# Helices on a sheet: designing a minibinder for ribosomal protein eS6

The binder covers a patch of small ribosomal subunit protein eS6 made of β-strands and neighbouring loops, rich in glycine, proline and basic side chains. It is a helical protein of 90 residues, and its third and fourth helices make most of the starting contacts.

Target sequence: MFKVVIGDPKTGKSYQVELKEPSSRALLGKRIGDSFDGGLVGLPGYELQITGGTDKDGFPMRPDLPGPGHHRALLSGGPGYHPRKKGERRRKRVHGNVVAEDIRQINAKIVKYGEKPVEELLKPPEEKKQPQA

Starting binder: GNNYSLKEISDMIEAALEEIEAAGYSKEESQRRLRAVVAKYVPMLKELAQRDPEQRELAQNLAADLNFLAENGKPVETFLDFVDMYKDLQ

Folding the sequences together gives this model.
């Protein structure tokens, strides 16, 4: 089962849909940048493009790392980082760019629109807060 | 002004996360504070996504991933790894 977070490039709004078996199998093997039929997530006539995701361990898919599975990225703390802290040994784990069974969330964006508005097909949370009032 | 870039928001999130990590809170208190960080900054990322097409995709992805981490009770170290990854992609 995947949670799919769908970004609307025209409005900047996002929507969540749960994608259960067997429909979720259609996304296995796809990469960041690949498209899939919006009908899978309740958006008939739409086309969506995978932009990212998060695996079961909570690590992100990187678009620039090929393949499925975890990669151990050696990361510096950069200038001003405090390497003698407990976090100084943070070896970042990231996921490759291929959707596999260990993925739990897929981030996608709309690349082709269907006949019905997204808001009619999906019911977004009614929350929009601006940092200034 | 109020038009923070993705880098500025990411730096603010990182600073808040580092304070939580350094304080050594219990698991329950850390989770409460991590949810508060997400509640504060995810709306800022969503607002950035609505106003800036160039940063939209990364802002949306970071917001979605931070929500996922909070919903699934992931530790502060995982949040920091995400923020570092998104800063690297910028």
């Amino acid at each position: 089962m995947f949670k799919v977070v769908i970004g609307d490039p025209k409005t900047g709004k996002s929507y969540q849909v749960e994608l259960k078996e067997p429909s979720s199998r259609a996304l296995l093997g796809k990469r960041i940048g690949d498209s899939f039929d919006g009908g899978l997530v309740g958006l008939p006539g739409y086309e969506l493009q995978i932009t990212g995701g998060t695996d079961k361990d909570g690590f992100p898919m990187r678009p620039d790392l090929p393949g499925p599975g975890h990669h151990r990225a050696l990361l510096s703390g950069g200038p001003g980082y405090h390497p003698r802290k407990k976090g100084e040994r943070r070896r970042k784990r990231v996921h490759g760019n291929v959707v596999a069974e260990d993925i739990r969330q897929i981030n996608a964006k709309i690349v082709k629109y269907g006949e019905k508005p997204v808001e009619e097909l999906l019911k977004p949370p009614e929350e929009k807060k601006q940092p200034q009032a | 002004g109020n038009n923070y870039s993705l880098k500025e928001i990411s730096d603010m999130i990182e600073a808040a996360l580092e304070e939580i990590e350094a304080a050594g809170y219990s698991k329950e208190e850390s989770q409460r504070r991590l949810r508060a960080v997400v509640a504060k900054y995810v709306p800022m990322l969503k607002e950035l996504a609505q106003r800036d097409p160039e940063q939209r995709e990364l802002a949306q992805n970071l917001a979605a991933d931070l929500n996922f981490l909070a919903e699934n009770g992931k530790p502060v170290e995982t949040f920091l790894d995400f923020v570092d990854m998104y800063k690297d992609l910028q």

All structures and binding effects here are model predictions, and experiments might show something different. Each variant is made from the current lead, the best design so far, and compared with it. Edits always refer to the binder.

## Helix 3 and its neighbours

The A49L/A64K variant is predicted to bind far worse than the starting design, and yields no reliable pose. Binder A49, in helix 2, only grazes target G12, while A64, in helix 3, rests on target V5 and hydrogen-bonds to Q105 through its backbone. Such a close approach may leave no room for lysine.

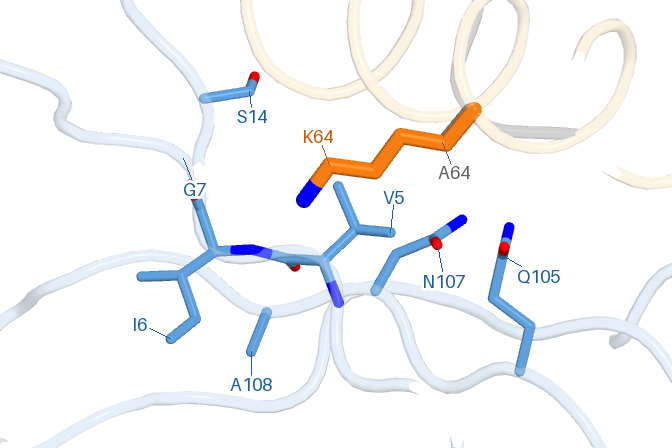
A64K laid onto the earlier design's pose near target V5, Q105 and N107, with the old side chain gray, the new one orange and target residues blue. Each close-up shows one of several predicted models, with close polar atoms joined by dashes; the text counts only contacts that most of the models share.

Computationally, the binder carrying A64S, F68G and E71D compares unfavorably with the current lead. Serine keeps the alanine's contacts and adds a hydrogen bond to target N107. Glycine, however, gives up the ring's packing on target T54, R104 and Q105, and the shorter D71 loses the salt bridge to target K3. These losses probably outweigh the new bond.

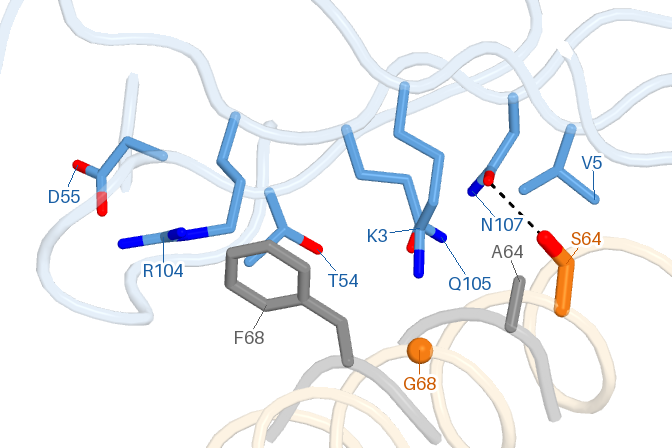
A64S and F68G near target V5, T54, R104, Q105 and N107.

With A64V, D65E and F68M, predicted binding weakens sharply and no dependable pose emerges. Binder D65 normally hydrogen-bonds to target T54, Q105 and N107. Lengthening it while changing the packing residues on either side may spoil a closely fitted cluster.

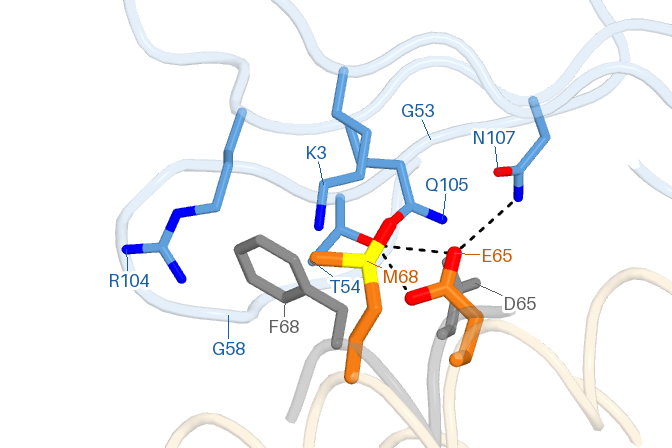
F68M and D65E near target T54, R104, Q105 and N107.

Against the current lead, the L69Y/D88W variant's modelled hold is much looser, and its placement is uncertain. Tyrosine adds bulk where binder L69 skims target G58, and tryptophan removes helix 4's salt bridge to target R62. Either change could be responsible.

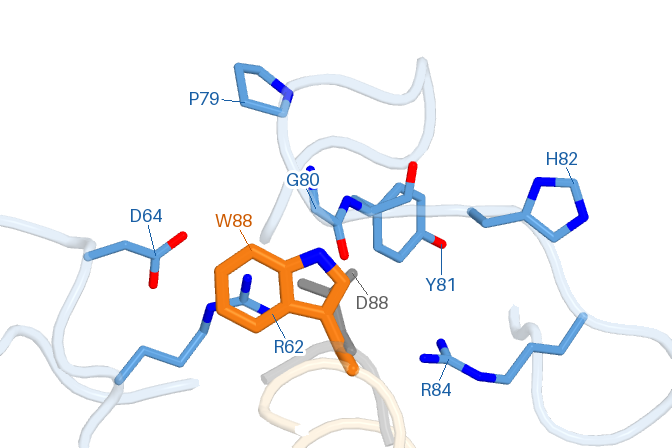
D88W near target R62, P79 and G80.

The N2S/E57A/D65Q variant is judged far worse in the prediction, again without a trustworthy pose. Binder N2 has no steady contact, but E57 lies against target T51 and pairs with K109. Removing its charge and that of D65 plausibly hurts on so basic a surface.

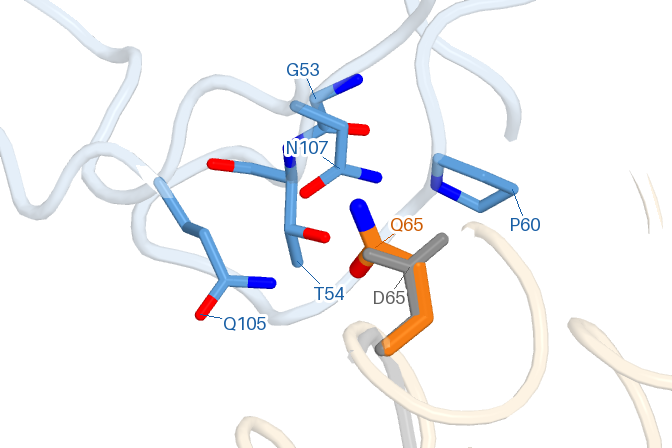
D65Q laid onto the earlier design's pose near target T54, Q105 and N107.

## The target's loops around P9 and P60

The binder carrying E18D, Q60W and M85H is computed to bind far more favorably and becomes the current lead. Where Q60 offered a hydrogen bond to the target G12 backbone, tryptophan spreads across target G7, D8, P9 and G12; glycine and proline suit a flat ring. H85 keeps methionine's packing on target P60 and R62. The pose also shifts, with new salt bridges from binder D18 to target R89 and binder D81 to target K92, so no single edit can claim the gain.

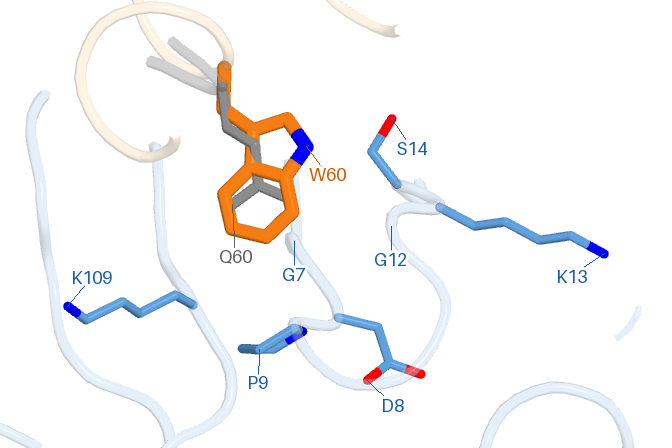
Q60W near target G7, D8, P9 and G12.

With S10A, F82V and H85M, predicted binding improves, and all three edits are carried forward. Binder position 10 makes no steady contact either way. Valine touches only target P60, whereas phenylalanine also covered T54, G58 and F59. The restored M85 now reaches target M61 and V94 as well as P60 and R62. A smaller residue at 82 may let its neighbours settle closer.

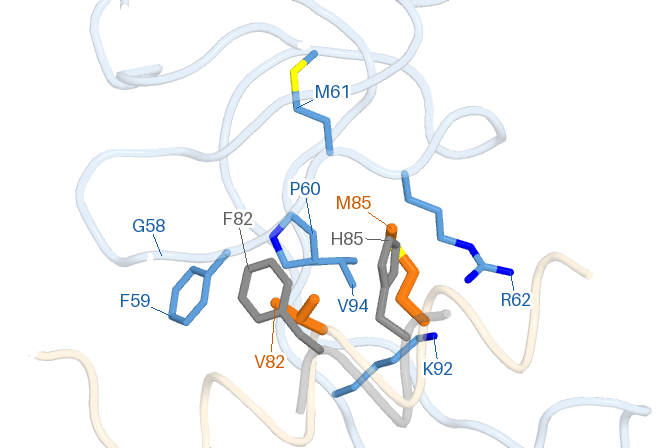
H85M and F82V near target F59, P60, M61, R62 and V94.

The N61H/D81Q variant's predicted hold is looser than the current lead's. Histidine keeps a hydrogen bond to target T51 but loses asparagine's bonds to the T51 backbone and N107. In helix 4, glutamine trades a salt bridge with target R93 for a bond to its backbone. Both exchanges appear to weaken the polar fit.

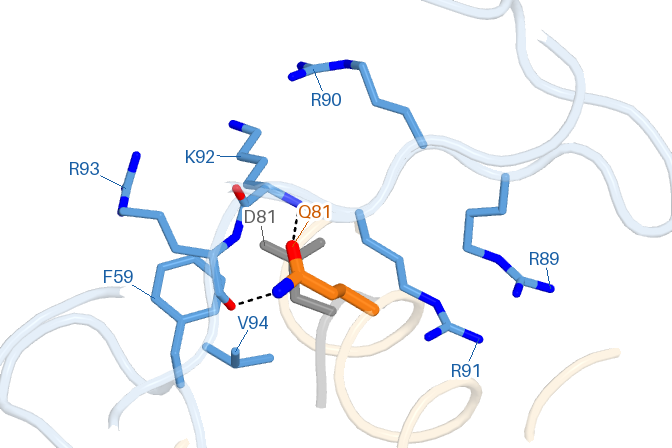
D81Q near target F59, K92 and R93.

The A10S/W60Q/V82Y variant is predicted to be far worse. Binder position 10 stays out of contact, and Q60 replaces ring packing with hydrogen bonds to the backbone of target G12 and K13. Tyrosine adds packing and hydrogen bonds at target T54, G58 and F59, yet binder N61 loses its bonds to the target T51 backbone and N107. Bulk at 82 may disturb the seating of helix 3.

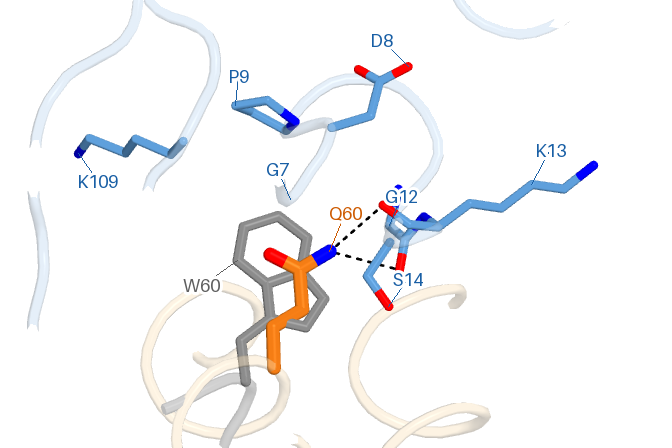
W60Q near target P9, G12 and K13.

## The charged rim and the core beside it

Computationally, the binder carrying E14T, E21D and D84Q fares much worse than the current lead. The original residues touch the target lightly at most, and their replacements make no steady contact. Elsewhere, binder D88 loses its salt bridge to target R62. Shedding two negative charges may matter, but the contacts do not explain so large a drop.

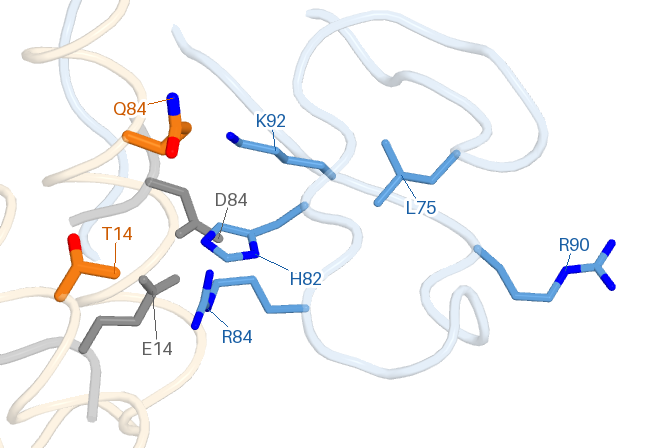
D84Q and E14T near target L75, R84, R90 and K92.

With E21V, K74M and D88E, predicted binding holds steady, and the current lead stays. Binder position 21 remains out of contact. In the binder's loop, M74 gives up a hydrogen bond to the target K56 backbone but lies against D57 and G58. E88 preserves the salt bridge to target R62, suggesting that either acid can serve.

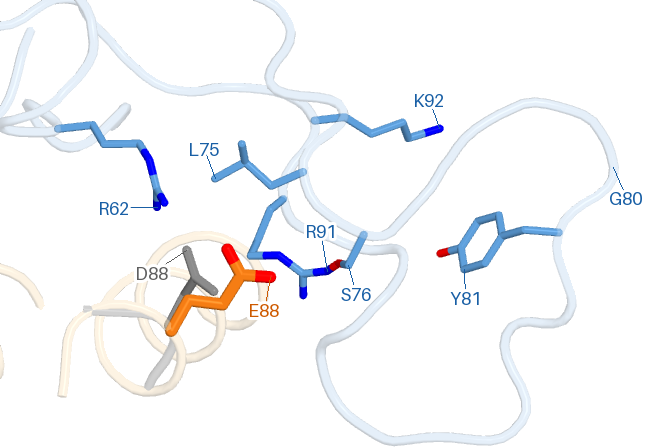
D88E near target R62 and L75.

The D18E/W60Q/K87L variant's modelled hold is neither firmer nor looser, and it is not adopted. E18 exchanges a salt bridge with target R84 for packing, and L87 brushes target G80. Q60 again bonds to the target backbone in place of ring packing, while binder D84 gains a salt bridge to target K92. Tryptophan thus seems dispensable in this setting, which casts more suspicion on V82Y in the earlier W60Q variant.

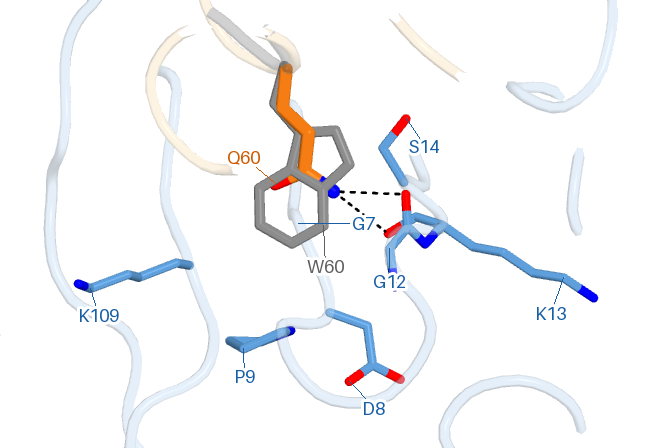
W60Q near target G7, P9, G12 and K13.

The A64I/V82F/D88E variant is judged far worse by prediction. Isoleucine still touches target V5 but loses the backbone bond to Q105, and binder Q50 and R56 lose contacts with the target's P9–G12 loop. F82 regains its broad packing, and E88 pairs with target R62 and K92. The added bulk at 64 and 82 may lever the binder out of position despite these extra contacts.

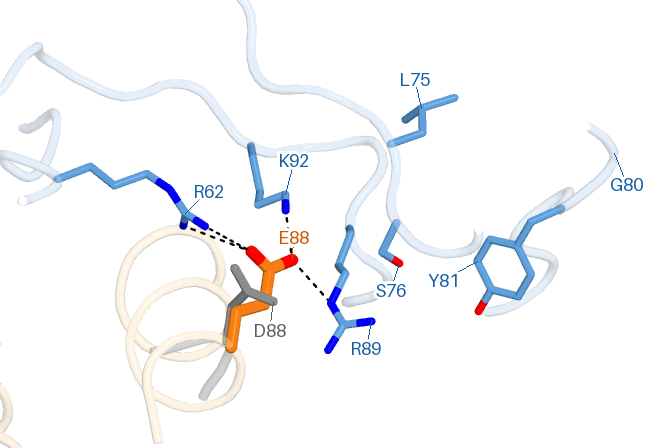
D88E near target R62 and K92.

The binder carrying D11Y, E71D and L89R is computed to bind far less favorably. Little changes locally: position 11 stays off the target, D71 still pairs with target K3, and R89 still lies on target P63. Binder D88 loses its bridge to target R62, perhaps because of the new positive charge next door, but the contacts leave the size of the loss unexplained.

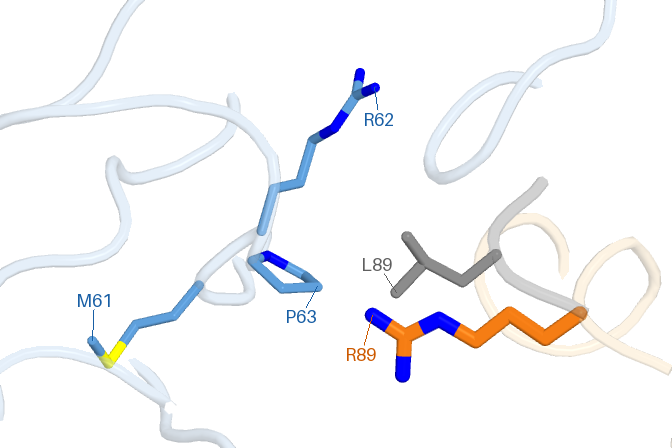
L89R near target M61, R62 and P63.

## Polar contacts around target T51 and G58

With N61D, D81G and V82L, predicted binding weakens. Aspartate lacks asparagine's side-chain hydrogen-bond donor, and the bonds to the target T51 backbone and N107 disappear. Glycine forfeits the salt bridge to target R93, while leucine touches target P60 as valine did. The lost polar contacts are the likelier cause.

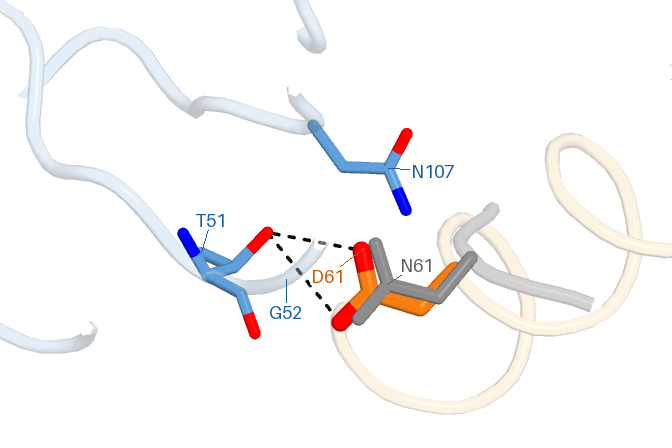
N61D near target T51, G52 and N107.

The L69N/K87L variant's predicted hold is firmer, making it the current lead. Asparagine turns a packing contact with target G58 into a hydrogen bond to its backbone, which glycine leaves accessible. L87 rests on target G80, where lysine had no steady contact. Binder F68, K74 and T78 also gain packing at target G58 or F59. Both edits may contribute.

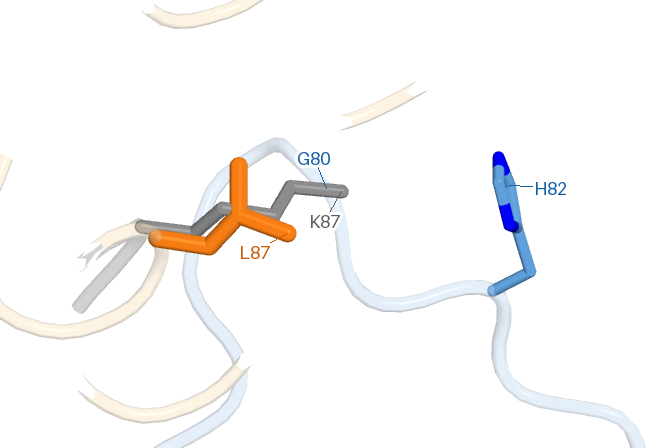
K87L near target G80 and H82.

The E57A/N69Q variant is predicted to bind worse. Glutamine keeps the bond to the target G58 backbone, although binder K74 and T78 lose their recently gained packing. Alanine abandons both target T51 and the salt bridge to K109, probably the greater cost.

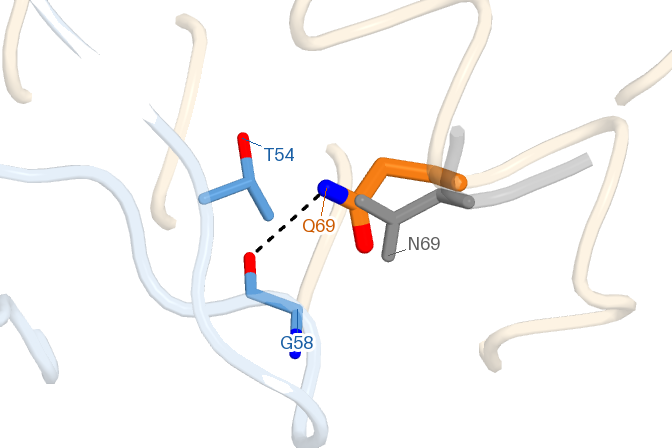
N69Q near target T54 and G58.

## The assembled interface

The best design is the L69N/K87L variant, which differs from the start by S10A, E18D, Q60W, L69N, F82V and K87L. It is predicted to bind far better than the starting design, with a confidently modelled interface.

Final binder: GNNYSLKEIADMIEAALDEIEAAGYSKEESQRRLRAVVAKYVPMLKELAQRDPEQRELAWNLAADLNFNAENGKPVETFLDVVDMYLDLQ

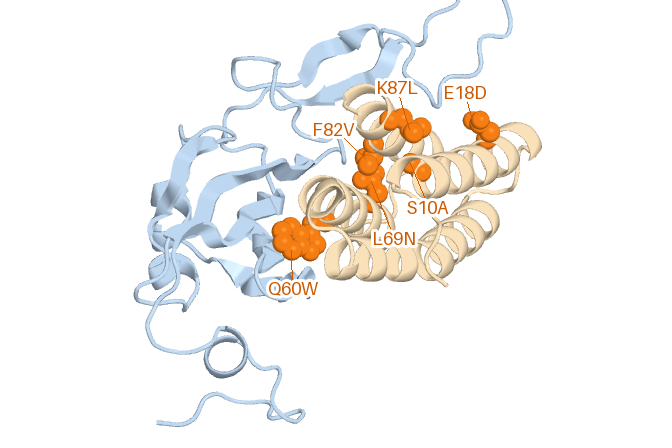
The final complex, with the target pale blue, the binder pale orange and side chains that differ from the start as orange spheres.

## What the target wants

Because every variant combines edits, preferences at single positions are inferences. On helix 3, the predictions favor a small alanine at 64 against target V5 and an aromatic ring at 68 over target T54, R104 and Q105. They also favor precisely sized polar groups: N61 for target T51 and N107, D65 for target T54, Q105 and N107, and N69 for the target G58 backbone. Tryptophan at 60 suits the target's P9 loop, though glutamine can be accommodated.

On helix 4, they favor a compact valine at 82 and methionine at 85 around target P60, with leucines at 87 and 89 against target G80 and P63. Acids at binder positions 57, 71, 81, 84 and 88 meet target K109, K3, R93, K92 and R62, respectively.

The changes to avoid, by these predictions, are bulk at 64 or 82, replacement of N61 or D65, and loss of negative charge facing the basic rim. Extra contacts at one residue seem to help only if the rest of the interface stays seated.